# Reading a nanobody interface on 6-carboxytetrahydropterin synthase

The target was 6-carboxy-5,6,7,8-tetrahydropterin synthase from a Pseudobdellovibrionaceae bacterium, possibly just one domain of the protein. The site combined short strands, small helical pieces and loops, and was rich in histidine. The binder was a 119-residue nanobody, numbered sequentially along its chain. All structures and binding outcomes described here were computed, and none was measured.

Target sequence: MKNQNHKIPPSSPNPPIPSVELKLDFFLESARFLKFLPSTHPCAQLHGHSFKVILAFRGSIQPQIGWLEDYVVLEKKLRPILKQLDHQVLNEIPGLENPTTELICVWLYDKIKRKIKSLHQVTIRETHNTECSYPI

Starting nanobody: QVKLQESGGGLVQPGGSLRLSCASSVPLSSFKIVGWYRQAPGKQRELVAGIFNPTKAYYADSVKGRFTISRDDAKNTVFLQMNSLTTEDTAVYYCNAKLTSGYGGEFYWGQGTQVTVSS

This is the structural model for those sequences.
Amino acid sequence: MKNQNHKIPPSSPNPPIPSVELKLDFFLESARFLKFLPSTHPCAQLHGHSFKVILAFRGSIQPQIGWLEDYVVLEKKLRPILKQLDHQVLNEIPGLENPTTELICVWLYDKIKRKIKSLHQVTIRETHNTECSYPI
Amino acid sequence: QVKLQESGGGLVQPGGSLRLSCASSVPLSSFKIVGWYRQAPGKQRELVAGIFNPTKAYYADSVKGRFTISRDDAKNTVFLQMNSLTTEDTAVYYCNAKLTSGYGGEFYWGQGTQVTVSS
């Protein structure tokens, strides 16, 4: 039988639950043109890109279950949003009439964050040595 | 070396039709996208239509419902069927394409074919 008041100093607040980051990546094949560039600029032409989209989710590990998010539920919520971009001409999507990588990042973050509150960041890699992240 | 050659331009009355061809020296599967552009005198070149993966088509608002882009892989040719033509469709029409390599690379352009719509 333990005597808590005899030997134990006042306790600190409950220790924090561990926080983790879960990253998922997806590949999109999309077409676009950037209409505010001179017509001779390569990016003013309709062109295709392979985009790597990296989604970072943050939060506390759920007790008992031991994960941040159910991966099956995440994929179900993400699929309809990503399908709006995949194999599409991005310029036809409302809000992406001038679809720079930066604006695609913002658009994706806004759409996904509404459905998945644990979303922390969207990163888009357009080339092997360039990437754009939002928010920072 | 990739070469693109347009043909099928000419003089047509308003309301008429023309079919443009863009013949490729390589299989069309070598390209991710083939696009049709036009340039009227004193104006910048503008995108008219494009074909992507391999059946998704894009049309500029000014030509939607009147123009149809299509491809024939056996002939290595992309077509632009132009119906209900107006004088505002008068321009030199160009096709272009880029090889499917993901990073970098240049667009290949055809020489252009003149389309003139007049009474």

At the start, the nanobody's CDR1 lay against target Glu29, Ala31 and the stretch from Leu46 to Gly48. CDR2 covered Glu29 to Ala31, Phe33 and the region from His87 to Glu92, while CDR3 reached Pro42, Gln45, His47 and Thr127. Framework residues added contacts around target Gln45 and Leu46. Each mutant was built on, and compared with, the baseline, meaning the best design up to that point.

## CDR1 and CDR2

Changing Ile33 to Leu in CDR1 was predicted to destabilize the complex. Isoleucine had touched target Ala31, Leu46 and His47, and leucine lost Ala31, although framework Gln44 gained a hydrogen bond to the backbone of target Ser39. Leucine branches farther from the backbone, a shape that may have suited this spot less well.

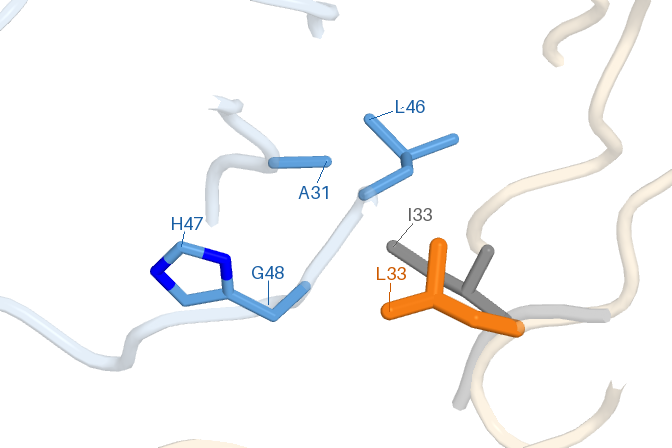
Ile33 to Leu beside target Ala31, Leu46, His47 and Gly48, with the old side chain gray, the new one orange and target residues blue. Dashes in these pictures mark polar contacts in a single prediction; the text counts only contacts that most of the models share.

The next mutant paired Phe52 to Trp with Tyr58 to Ser, both in CDR2, and predicted affinity fell sharply. Phe52 had rested on target Glu29, Ser30, Ala31 and His87, and Tyr58 on Phe33, Val89 and Glu92. The mutant could not be placed reliably, so the effects of enlarging one ring and removing the other remained unclear.

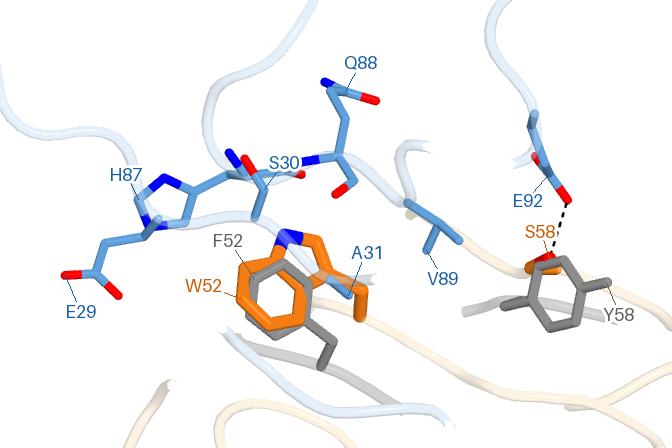
Phe52 to Trp and Tyr58 to Ser, with target Glu29 to Ala31, His87 to Val89 and Glu92.

With Lys32 to Gln in CDR1 and Phe52 to Thr in CDR2, the modelled interface deteriorated badly. Lys32 had formed a salt bridge with target Glu29 and leaned on Gly48. Glutamine lacks that charge, and threonine offers much less surface than phenylalanine. Either loss could have mattered, and no dependable binding arrangement emerged.

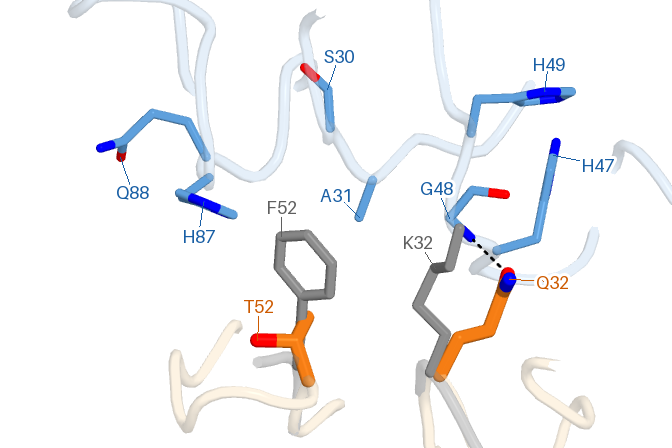
Phe52 to Thr and Lys32 to Gln, near target Ser30, Ala31, His47 to His49, His87 and Gln88.

Ile33 to Met together with Tyr58 to Arg was predicted to destabilize the complex severely. The model again failed to settle on a position for the nanobody. Two fairly rigid side chains had become long, flexible ones, and arginine brought a charge to a spot facing the nonpolar Phe33 and Val89 of the target.

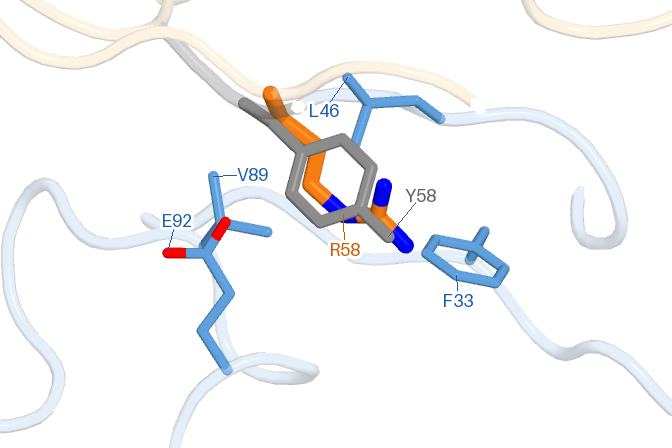
Tyr58 to Arg, with target Phe33, Leu46, Val89 and Glu92.

When Phe52 to Trp was tried alone, predicted affinity fell. Tryptophan kept every target partner of phenylalanine and added Gln88, so the contacts did not explain the decline. The larger ring may simply have fitted less comfortably.

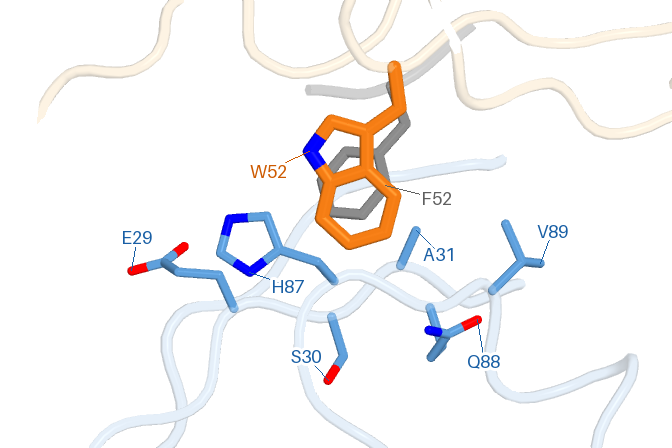
Phe52 to Trp among target Glu29 to Ala31 and His87 to Val89.

Tyr58 to Glu, also alone, made the modelled interface far worse. No trustworthy pose remained. The mutation took the ring away from target Phe33 and Val89 and would have put a negative charge near Glu92, so lost packing and repulsion were both plausible causes.

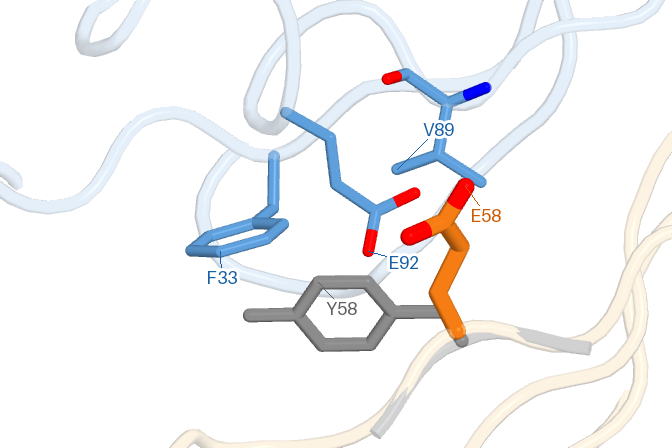
Tyr58 to Glu, laid onto the earlier design's pose, with target Phe33, Val89 and Glu92.

Combining Lys56 to Tyr with Tyr58 to Val in CDR2 brought a steep fall in predicted affinity. Lys56 had hydrogen-bonded to target Gln88, and valine, though nonpolar, was probably too short to cover the patch under Tyr58. With the mutant's placement uncertain, neither explanation could be checked.

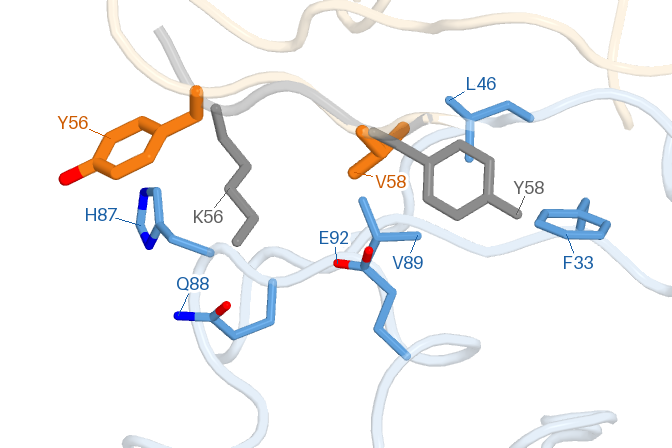
Tyr58 to Val and Lys56 to Tyr, laid onto the earlier design's pose, with target Phe33, Leu46, His87 to Val89 and Glu92.

Lys32 to Ile by itself was predicted to destabilize the complex greatly. No convincing binding mode was found. Isoleucine cannot form a salt bridge with target Glu29, which suggested that this position benefited from lysine's reach and positive charge.

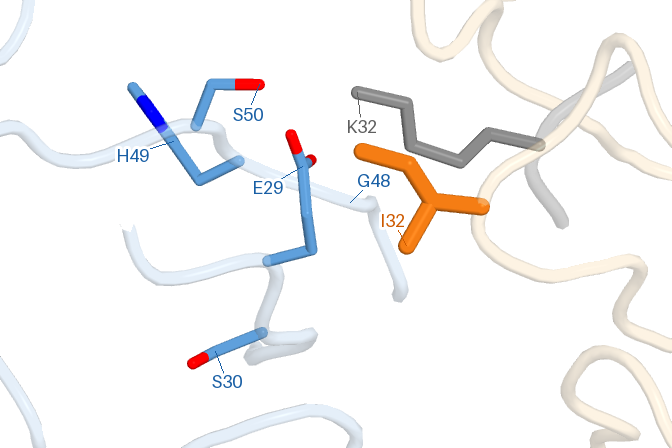
Lys32 to Ile, facing target Glu29, Ser30 and Gly48 to Ser50.

## CDR3 and the stretch around target His47

Ile33 to Thr in CDR1 came with Lys98 to Asn in CDR3, and the modelled interface improved. Threonine gave up target Ala31 but stayed against Leu46 and His47, and it hydrogen-bonded to the Leu46 backbone. Since leucine had also lost Ala31, that bond may have made the difference. Asn98 grazed target Leu46 to Gly48, where lysine had made no lasting contact. Neither mutation could be credited alone, and both entered the baseline.

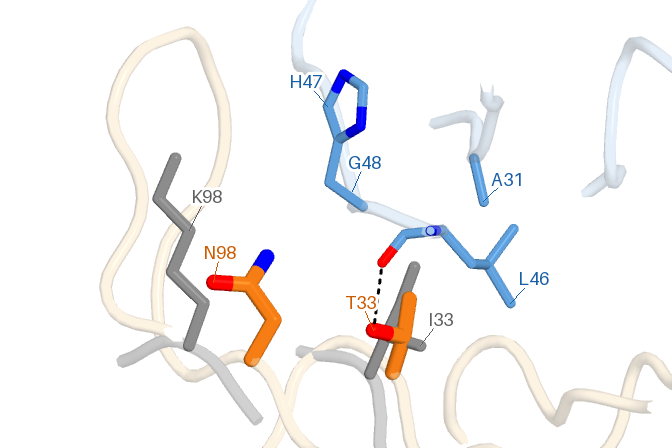
Ile33 to Thr and Lys98 to Asn, beside target Ala31 and Leu46 to Gly48.

Tyr103 to Phe in CDR3 left predicted affinity about the same. In the new baseline, the tyrosine had lain against target Cys43 and Glu126, whereas phenylalanine settled on Thr127. The hydroxyl seemed dispensable, but removing it brought no advantage, and tyrosine stayed.

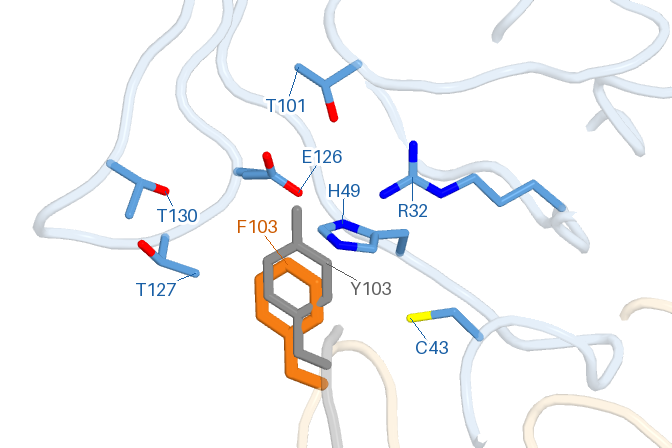
Tyr103 to Phe, with target Arg32, Cys43, His49, Thr101, Glu126, Thr127 and Thr130.

One mutant joined Tyr59 to Phe in CDR2 with Thr100 to Ile, Ser101 to Tyr and Tyr103 to His in CDR3, and the modelled interface held roughly level. Position 59 still only brushed target Glu92, and position 100 lost its faint contact with Gly48. Tyr101 spread beyond serine's partner, target His49, onto Gly48 and Ser50, and hydrogen-bonded to Glu29. His103 added target His49 and a hydrogen bond to Glu126. The extra contacts yielded no net predicted gain, and the set was dropped.

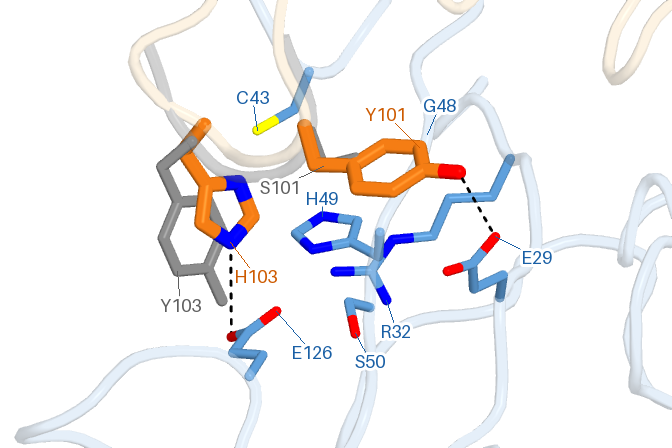
Tyr103 to His and Ser101 to Tyr, with target Glu29, Arg32, Cys43, Gly48 to Ser50 and Glu126.

Phe107 to His in CDR3 was predicted to stabilize the complex. Phenylalanine had touched target Pro42, Gln45 and His47, and histidine kept only Gln45. Elsewhere, nanobody Asn98 gained a hydrogen bond to the backbone of target Gly48 as Gly102 lost its own, Lys32 settled against Gly48, and Tyr103 bonded to target Asn129. The smaller, more polar ring may have let the loop reseat itself. His107 joined the baseline.

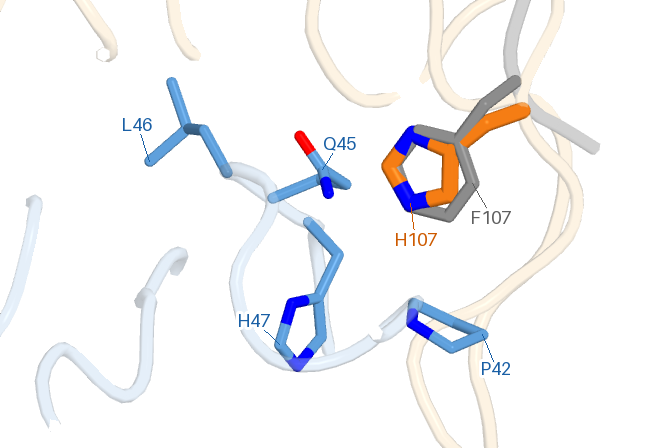
Phe107 to His, next to target Pro42, Gln45, Leu46 and His47.

Predicted affinity hardly moved with Thr100 to Asp in CDR3. Both side chains only skimmed target Gly48, consistent with a peripheral position. The salt bridge from nanobody Lys32 to target Glu29, absent from this baseline, returned, and His107 bonded to the backbone of target Pro42. The baseline nevertheless stayed as it was.

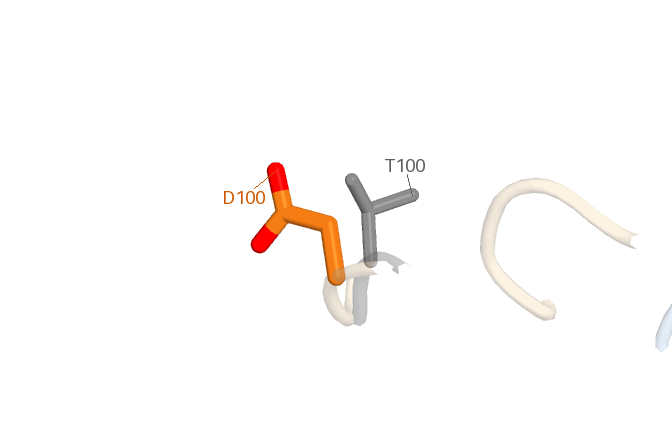
Thr100 to Asp, with no target residue close enough to be drawn.

Gly102 to Asn, also in CDR3, left the modelled interface neither better nor worse. Glycine's light contact with target His49 and Thr127 disappeared, as did the hydrogen bond from nanobody Tyr103 to target Asn129. Those contacts apparently contributed little, and glycine was retained.

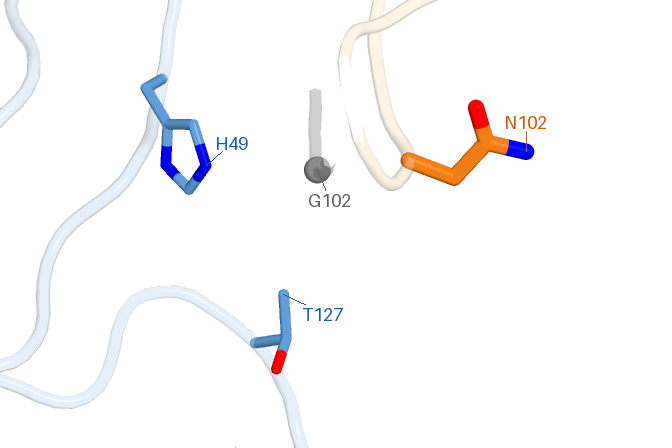
Gly102 to Asn, near target His49 and Thr127.

Pro54 to Arg in CDR2 was combined with Leu99 to Val, Thr100 to Asp and Gly105 to Pro in CDR3, and predicted affinity rose. Positions 54 and 99 had no stable target contact before or after, and Asp100 lightly brushed target Gly48 to Ser50. Where Gly105 had merely grazed target Pro42, proline nestled against Pro42, Cys43 and His47.

The nanobody's Lys32 also regained its salt bridge. Tyr103 moved from target Thr127 and Asn129 to His128, with which Gly102 formed a backbone-to-backbone hydrogen bond. Proline may have added packing and stiffened the loop, but it was never tested alone. All four mutations were carried forward.

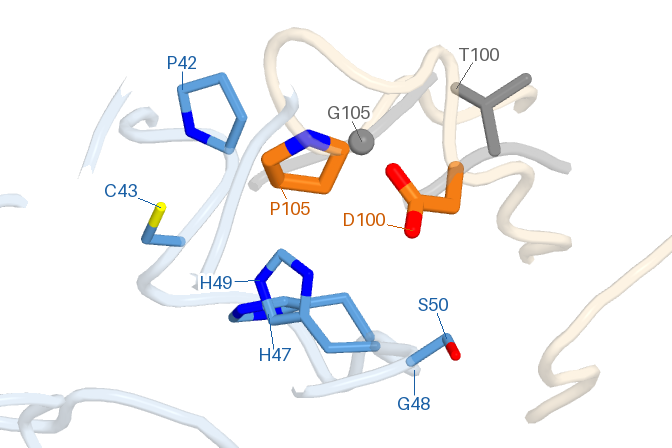
Gly105 to Pro and Thr100 to Asp, with target Pro42, Cys43 and His47 to Ser50.

## CDR2 together with the other loops

Phe52 to Leu and Tyr58 to Ala in CDR2, with Asn98 to Ser and Tyr103 to Thr in CDR3, were predicted to destabilize the complex heavily. Each side chain shrank and gave something up on the target: Leu52 lost Glu29, Ala58 lost Phe33, Ser98 lost the Gly48 backbone bond, and Thr103 left His128. The hydrogen bonds made by nanobody Lys56 and Gly102 went too. New ones from Lys32 to target Ser50 and from His107 to target Gln45 evidently did not compensate.

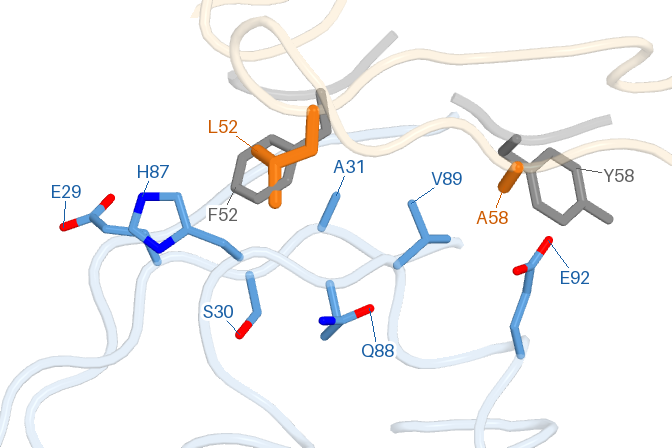
Phe52 to Leu and Tyr58 to Ala, with target Glu29 to Ala31, His87 to Val89 and Glu92.

The modelled interface deteriorated markedly when Thr33 to Ile in CDR1 was combined with Ala57 to Ser and Tyr58 to Phe in CDR2 and Asn98 to Asp in CDR3. Ile33 lost the hydrogen bond to the backbone of target Leu46, and position 57 lost a marginal contact with Glu92. Phe58 and Asp98 kept their predecessors' partners, so the contacts explained little of so large a decline. A partly buried charge on Asp98 might have contributed.

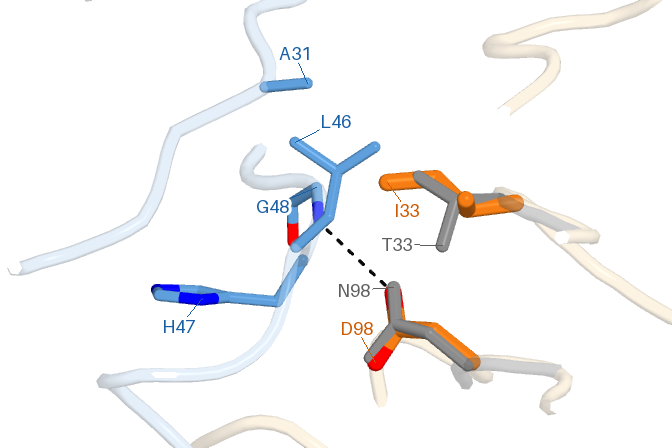
Thr33 to Ile and Asn98 to Asp, beside target Ala31 and Leu46 to Gly48.

Predicted affinity fell for a mutant carrying Phe52 to Leu and Tyr58 to Ser in CDR2, plus Asp100 to Leu and Ser101 to Ala in CDR3. Leu52 again lost target Glu29. Ser58 lost target Phe33 but kept Val89 and hydrogen-bonded to Glu92, perhaps a partial substitute for the ring. Leu100 leaned on target His49, while Ala101 lost a faint contact with His128. Nanobody Lys32 gained a bond to target Ser50, but Tyr37, Gln44 and Lys56 each lost an interaction. The baseline stood.

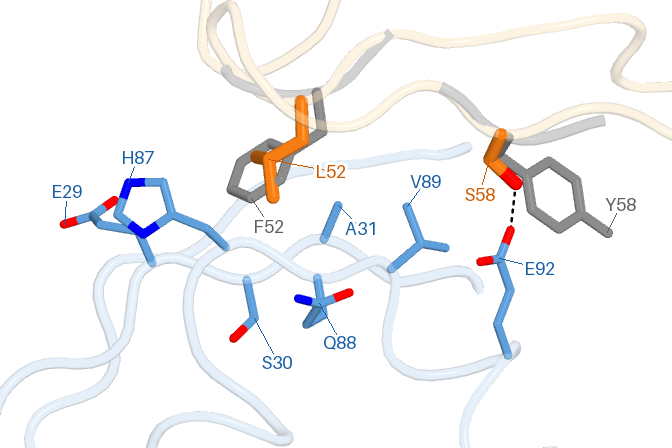
Phe52 to Leu and Tyr58 to Ser, with target Glu29 to Ala31, His87 to Val89 and Glu92.

## The whole interface

The best design carried Ile33 to Thr, Pro54 to Arg, Lys98 to Asn, Leu99 to Val, Thr100 to Asp, Gly105 to Pro and Phe107 to His. Its predicted affinity was far above that of the starting nanobody, and its interface was modelled with confidence.

Final nanobody: QVKLQESGGGLVQPGGSLRLSCASSVPLSSFKTVGWYRQAPGKQRELVAGIFNRTKAYYADSVKGRFTISRDDAKNTVFLQMNSLTTEDTAVYYCNANVDSGYGPEHYWGQGTQVTVSS

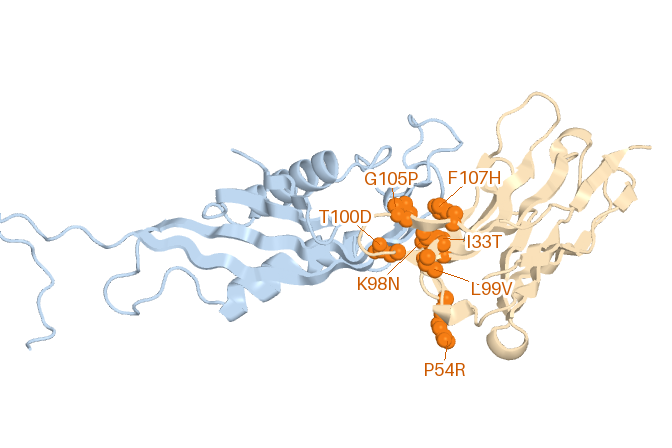
The whole final complex, with the target pale blue, the nanobody pale orange and side chains that differ from the start as orange spheres.

## What this target wants

The predictions favored keeping Lys32 opposite target Glu29, Phe52 across target Glu29 to Ala31 and His87, and Tyr58 over target Phe33, Val89 and Glu92. Every mutant that altered one of these fared worse, though often with other mutations present. In support, nanobody Asn53 and Lys56 made polar contacts with target His87, Gln88 and Glu92, and framework Tyr37, Leu47 and Trp109 lay around target Gln45 and Leu46.

Along target Leu46 to Gly48, the predictions favored small, neutral side chains that hydrogen-bond to the backbone, namely Thr33 and Asn98, which arrived as a pair. Near target Pro42, they favored histidine over phenylalanine at 107 and were consistent with a compact proline at 105. Nanobody positions 100 to 103 tolerated several changes, but extra contacts there did not by themselves raise predicted affinity.

The changes to avoid, by these predictions, were isoleucine in place of the charged Lys32, leucine at 33, a bulkier tryptophan at 52 and glutamate at 58, along with combinations that stripped the aromatic rings from CDR2.